Tuning a nanobody against a Sel1 repeat protein

The binder covers a largely helical surface of a Sel1 repeat family protein from Gammaproteobacteria, where tyrosines and other hydrophobic side chains lie among lysines and glutamines.

Target: MNQLNNTFSTWLHIAMLVTVSLSFTACVTTSPKMAEELQLGKRNFEAGYYKRAFQTLLPLAAAGKAEAEYAVGYMYYYGYGVAQDTDTGRFWINKAAEQKYPPAIKALQLMDQQANPAYRAKQQMELITPGVT

Starting nanobody: QVQLQESGGGLVQAGGSLRLSCAASGSIFRAIRMGWYRQAPGKQRELVAAITNNGSTNYANSVKGRFTISRDNAANTVYLQMNSLKPEDTAVYYCNVRKLKPFGEPKDYWGQGTQVTVSS

Predicted starting complex, target first:
Amino acid sequence: MNQLNNTFSTWLHIAMLVTVSLSFTACVTTSPKMAEELQLGKRNFEAGYYKRAFQTLLPLAAAGKAEAEYAVGYMYYYGYGVAQDTDTGRFWINKAAEQKYPPAIKALQLMDQQANPAYRAKQQMELITPGVT
Amino acid sequence: QVQLQESGGGLVQAGGSLRLSCAASGSIFRAIRMGWYRQAPGKQRELVAAITNNGSTNYANSVKGRFTISRDNAANTVYLQMNSLKPEDTAVYYCNVRKLKPFGEPKDYWGQGTQVTVSS
């Protein structure tokens, strides 16, 4: 959602700057509005308004905000504000961990040790044959 | 915050049984993992048994078939039933609870430990 709006704004400027650079892409940064929405989602979650929290946090997660990706992953994993779906929960937590978000890295470590032996076997295979996959 | 208190340790003869309990002062509902660890004199602490919030269990090979972990969410308690005890099981047993948080680092809570001594 937010990426599409930023991309749309970038397209309006492309016609004017064709001679200067390859392309303009919207930088993924925390805008004042994005930071406000993150705090709103957090406050709603802490107050028990889980559907509202999910509706606020999901667009931020889709825009790549690691804290929101982790929170949405947690909410899917336990069924807060959305029907429980542990696979979708792991997907979102993995996205946050790929951005080096420490809570997500730790959460994956705990889940892989206990919840998914196949995932641990895949990780071990990647350690043995790095760069092949 | 979660505070953990172990009980049920003591002296038992080889072949005997003990049941350890770990009472939590806070909710253990949705803890991602609960477990029992032990540390014998001169050894490093090792995992004995773990149970996840979906009920999956994991046991150290040395205790498999003899020990059973269970949880009672209404009582905020996790248990370790120890049967067919051996002198090698002599250790301090620690309860552990791990909780994920939606905003912040996972939390790792430990009890103070309870002594189990198995005489030959």

Residues are numbered sequentially along each chain, not by an antibody scheme. Every structure here is computed, and every binding outcome is inferred from those models without measurement. Each mutant is made from and compared with the template, the best design so far.

Binder Arg33 in CDR1 touches target Gln114, while Phe103 in CDR3 rests against target Lys42, Phe45 and Ala71. What does R33K/F103E do?

Prediction: The modelled interaction gets much weaker, and the mutant cannot be placed reliably. Putting a charge into a hydrophobic site is a plausible cause, though the edits are not separated.

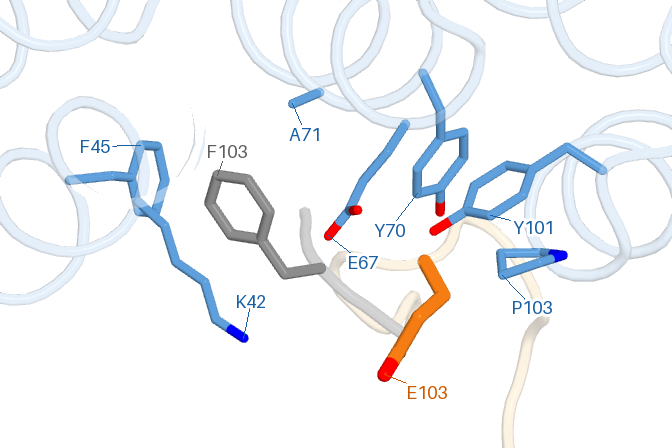
F103E laid onto the template's pose near target Lys42, Phe45 and Ala71, with the old side chain gray, the new one orange and target residues blue. Only one of the repeated predictions is pictured each time, with dashes for its possible hydrogen bonds; the text counts only contacts that most of the models share.

What if the binder's ring beside target Lys42, Phe45 and Ala71 gains a hydroxyl, through F103Y?

Prediction: Binding is expected to weaken. Tyrosine keeps those neighbors, but binder Glu105 loses target Pro103. The site may accommodate a polar tip poorly.

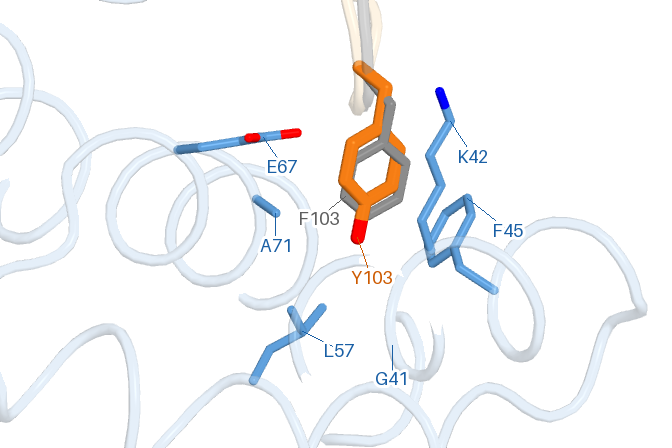
F103Y with target Lys42, Phe45, Leu57 and Ala71.

R33S replaces the binder's long, charged Arg33, which touches target Gln114. How does this mutant fare?

Prediction: The edit is predicted to strengthen binding and enters the template. Ser33 has no lasting partner, but binder Ile32 now reaches target Leu110. Removing bulk may let CDR1 settle closer.

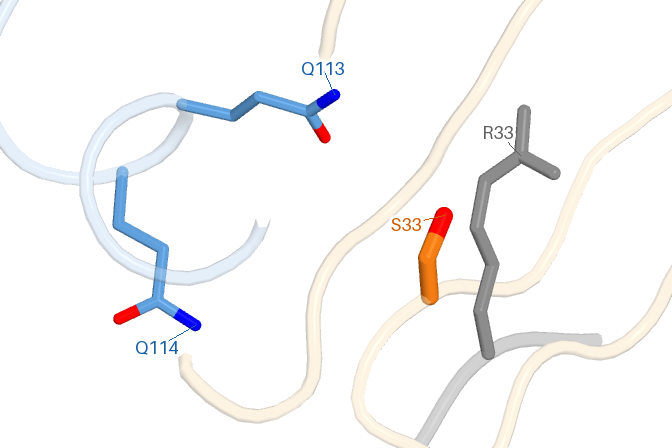
R33S with target Gln113 and Gln114.

Binder Thr57 in CDR2 makes no consistent contact with the target. Does T57N matter?

Prediction: Modelled binding is essentially unchanged, and the template stays. Asn57 also finds no partner, which probably explains the indifference. Binder Arg30 gains a hydrogen bond to target Tyr80 without evident benefit.

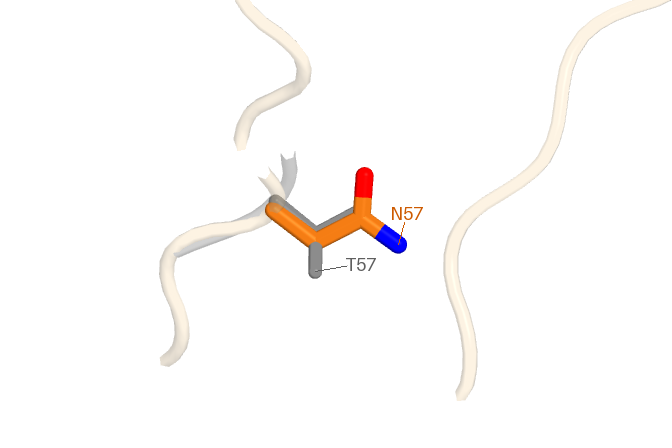
T57N, with the old binder laid onto the new pose and no target residue near enough to draw.

Binder Leu100 in CDR3 nestles among target Tyr74, Tyr78 and Ala107. What follows from L100F?

Prediction: The modelled interaction gets far weaker. The ring additionally reaches target Tyr77, Ile93 and Met111, but the binder moves. Phenylalanine may be too large to fit without disturbing the surrounding interface.

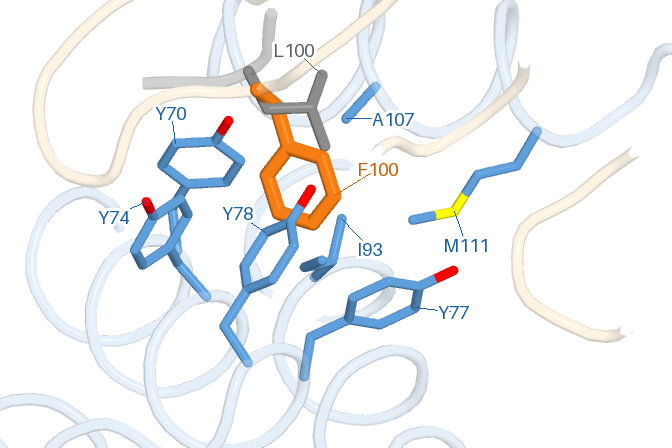
L100F among target Tyr74, Tyr77, Tyr78, Ile93, Ala107 and Met111.

Neither Ser33 in the binder's CDR1 nor Ser56 in its CDR2 holds a regular target contact. What about S33T/S56D?

Prediction: The pair is predicted to weaken binding. Thr33 remains unengaged and Asp56 only grazes target Gln114. These contacts do not explain the loss or assign it to either edit.

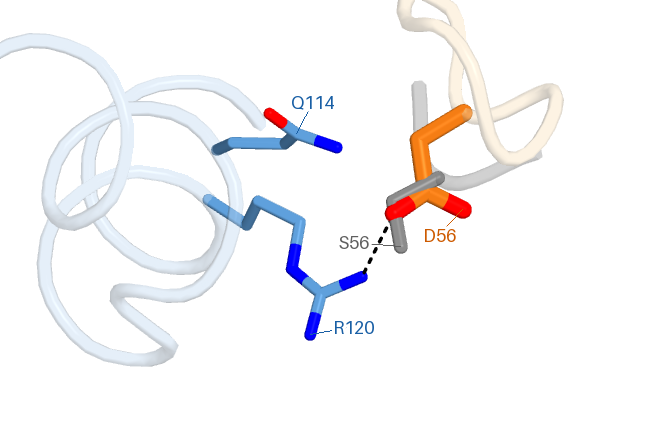
S56D with target Gln114 and Arg120.

In CDR1, binder Arg30 hydrogen bonds with target Tyr78 and leans on both it and Tyr80. Binder Ile32 touches target Tyr77, Leu110 and Met111. How does R30Y/I32L compare?

Prediction: The modelled interaction gets weaker. Tyr30 keeps only target Tyr80, while Leu32 loses Met111 but bonds to Tyr78 through its backbone. Either the lost arginine bonds or the reshaped hydrophobic contact could be responsible.

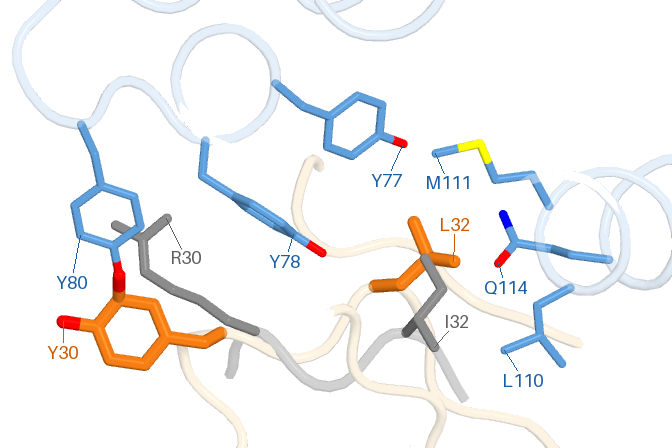
R30Y/I32L with target Tyr77, Tyr78, Tyr80, Leu110 and Met111.

Binder Pro102 in CDR3 lies against target Phe45 and Tyr74. What is the effect of P102S?

Prediction: Binding is expected to weaken sharply, and no dependable complex emerges. Proline probably both stiffens the loop and offers the aromatic rings a nonpolar surface, roles that serine fills poorly.

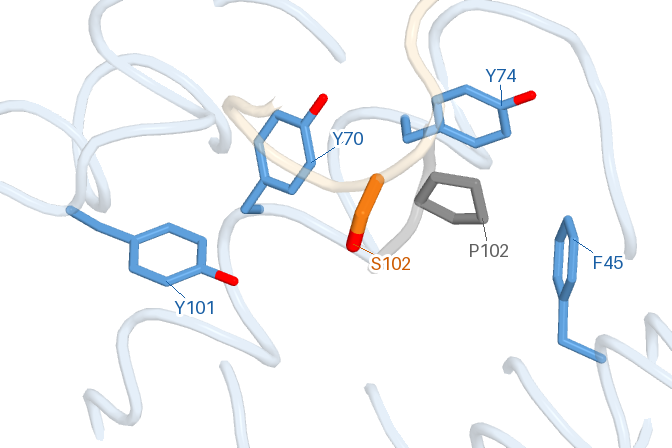
P102S laid onto the template's pose near target Phe45 and Tyr74.

Binder Ile32 meets target Tyr77, Leu110 and Met111, and binder Phe103 now meets target Lys42, Phe45, Leu57 and Ala71. What does I32V/F103Y give?

Prediction: This mutant is predicted to weaken binding. The binder repositions, Val32 loses target Leu110, and Tyr103 trades target Leu57 for Glu67. The result agrees with F103Y alone, leaving valine's share uncertain.

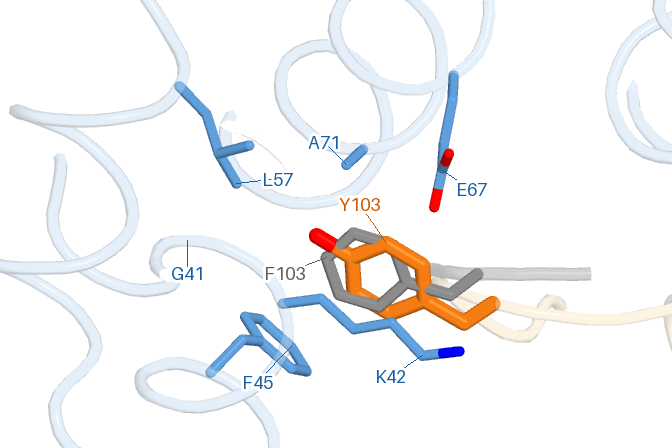
F103Y with target Lys42, Phe45, Leu57, Glu67 and Ala71.

Binder Lys101 in CDR3 uses its backbone to hydrogen bond with target Tyr70. What happens with K101I?

Prediction: The modelled interaction gets weaker, although that bond survives. The contacts offer no explanation, but a branched side chain might suit the loop's shape less well.

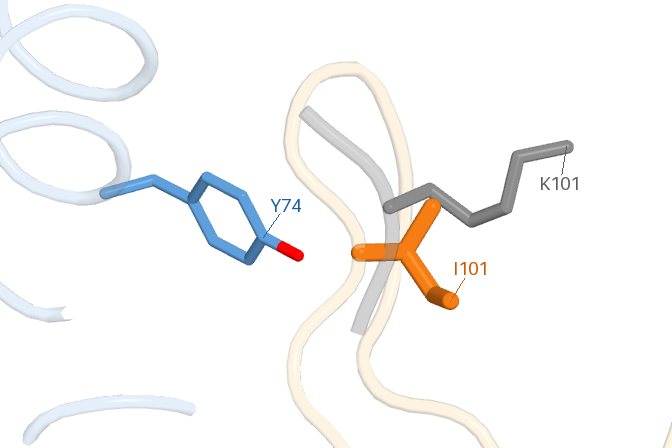
K101I beside target Tyr74.

Binder Asn53 in CDR2 only brushes target Tyr77 and Tyr78, and Arg98 in CDR3 just reaches target Leu110. Where does N53D/R98D lead?

Prediction: The modelled interaction gets stronger, and both edits join Ser33 in the template. Asp53 hydrogen bonds with target Tyr77, Asp98 sits against Leu110, and binder Arg30 gains a bond to target Tyr80. Carboxylates accept hydrogen bonds well, and less positive charge may suit the target's lysines, but neither edit can be credited alone.

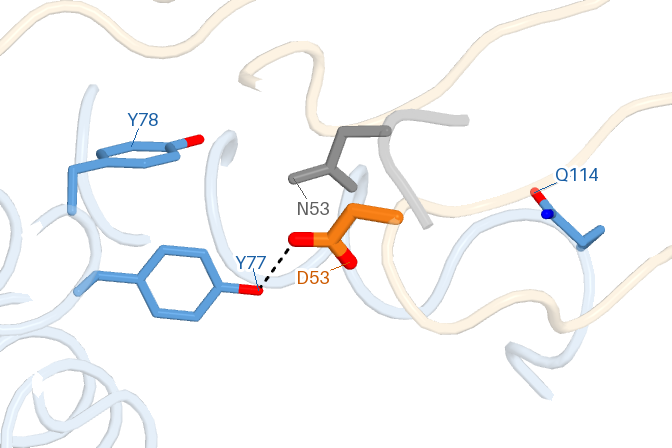
N53D with target Tyr77, Tyr78 and Gln114.

Binder Asn58 in CDR2 skims target Gln114 and Ala115, while binder Asp98 contacts target Leu110. What comes of N58Y/D98H?

Prediction: Computed binding stays about level, so neither edit is kept. Tyr58 makes a backbone hydrogen bond to target Gln113 and touches Asn116, and His98 retains Leu110. The new contacts may add little, or the edits may offset each other.

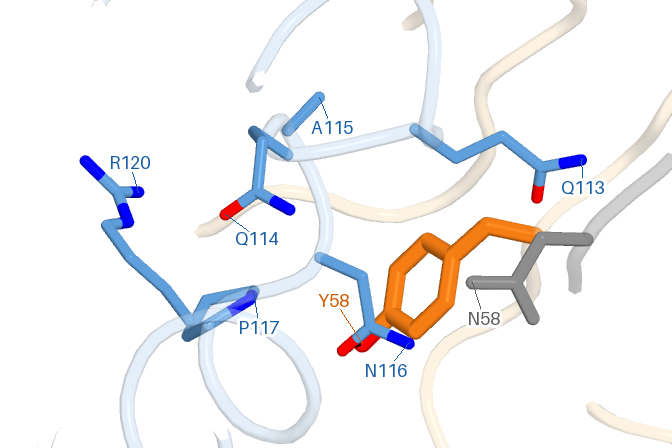
N58Y with target Gln113, Gln114, Ala115 and Asn116.

D98F puts a hydrophobic ring where binder Asp98 meets target Leu110. How does binding respond?

Prediction: The modelled interaction is about as strong as before, and Asp98 stays. Phe98 keeps that contact as the binder shifts. Binder Thr57 gains a backbone bond to target Gln114, while binder Arg30 loses bonds to target Tyr78 and Tyr80. Position 98 seems tolerant in this template.

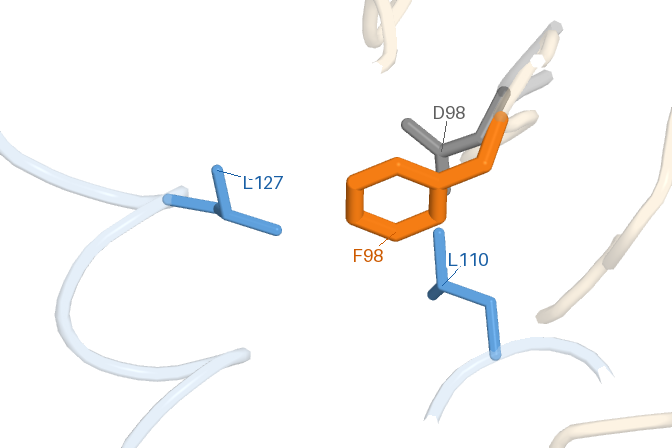
D98F with target Leu110 and Leu127.

L100G removes the binder side chain lying among target Tyr74, Tyr78 and Ala107. What is the result?

Prediction: The edit is predicted to weaken binding greatly. Gly100 offers just a backbone hydrogen bond to target Tyr74, the binder slides, and its Arg30 loses hold of target Tyr80. An unfilled pocket and a floppier loop are likely causes.

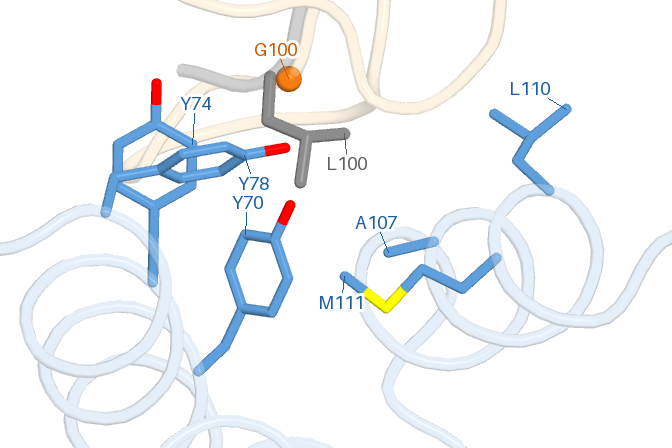
L100G with target Tyr74, Tyr78 and Ala107.

Binder Thr52 in CDR2 rests against target Gln114. What does removing its methyl group with T52S do?

Prediction: The modelled interaction gets stronger, and Ser52 enters the template. It hydrogen bonds to the backbone of target Met111 and touches Met111 and Gln113. As the binder resettles, its Ser33 bonds to target Gln113 and its Asp98 forms a salt bridge with target Lys122, though binder Arg30 leaves target Tyr80. The methyl may have obstructed this arrangement.

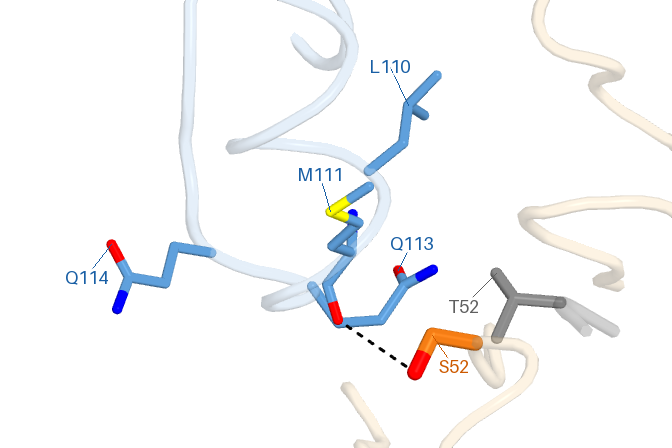
T52S with target Met111, Gln113 and Gln114.

Binder Leu100 still lies among target Tyr74, Tyr78 and Ala107. How does L100V fare?

Prediction: The edit is predicted to weaken binding. Valine keeps those neighbors, but binder Ile32 loses target Tyr77, and the salt bridge from binder Asp98 to target Lys122 disappears. A shorter side chain may seat the binder less well.

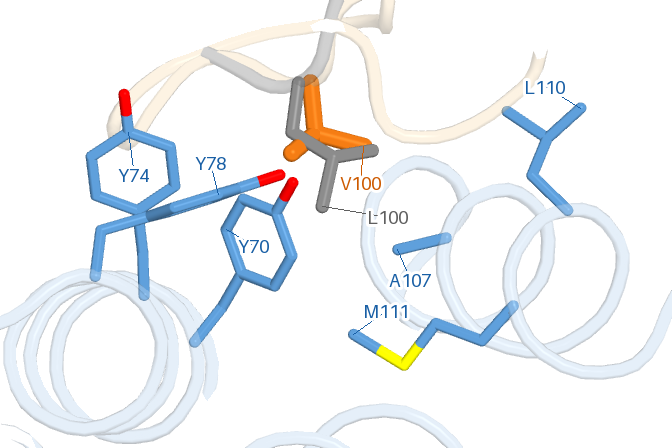
L100V with target Tyr74, Tyr78 and Ala107.

The best design overall carries R33S/T52S/N53D/R98D and is predicted to bind far more strongly than the start, with a confidently modelled interface.

Final nanobody: QVQLQESGGGLVQAGGSLRLSCAASGSIFRAISMGWYRQAPGKQRELVAAISDNGSTNYANSVKGRFTISRDNAANTVYLQMNSLKPEDTAVYYCNVDKLKPFGEPKDYWGQGTQVTVSS

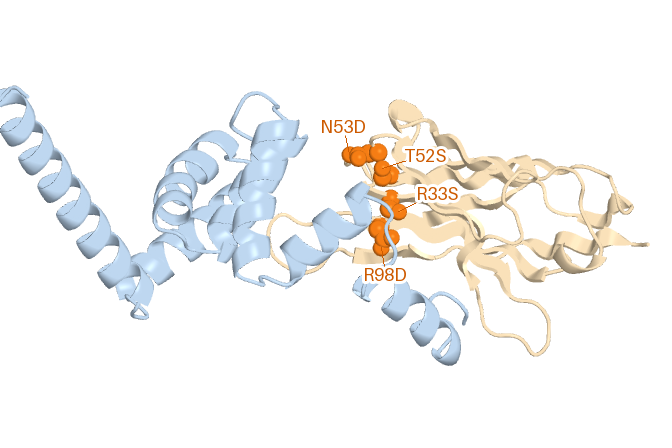
The final complex, with the target pale blue, the binder pale orange and side chains that differ from the start as orange spheres.

The predictions favor a closely fitted hydrophobic CDR3. Binder position 100 wants leucine against target Tyr74, Tyr78 and Ala107. Binder Pro102 should stay against target Phe45 and Tyr74, with binder Phe103 beside target Phe45, Leu57 and Ala71. In CDR1, Ile32 suits target Tyr77, Leu110 and Met111, although it was only changed alongside other edits.

Around that core, the models favor small polar side chains, with binder serines at 33 and 52 bonding to target Gln113 and the Met111 backbone. Binder aspartates at 53 and 98, favored as a pair, meet target Tyr77 and Lys122, though position 98 tolerated other residues before that salt bridge formed.

The predictions argue against enlarging or shrinking binder Leu100, replacing Lys101 with isoleucine or Pro102 with serine, and adding polarity at 103. Extra contacts alone are no reason to expect stronger binding.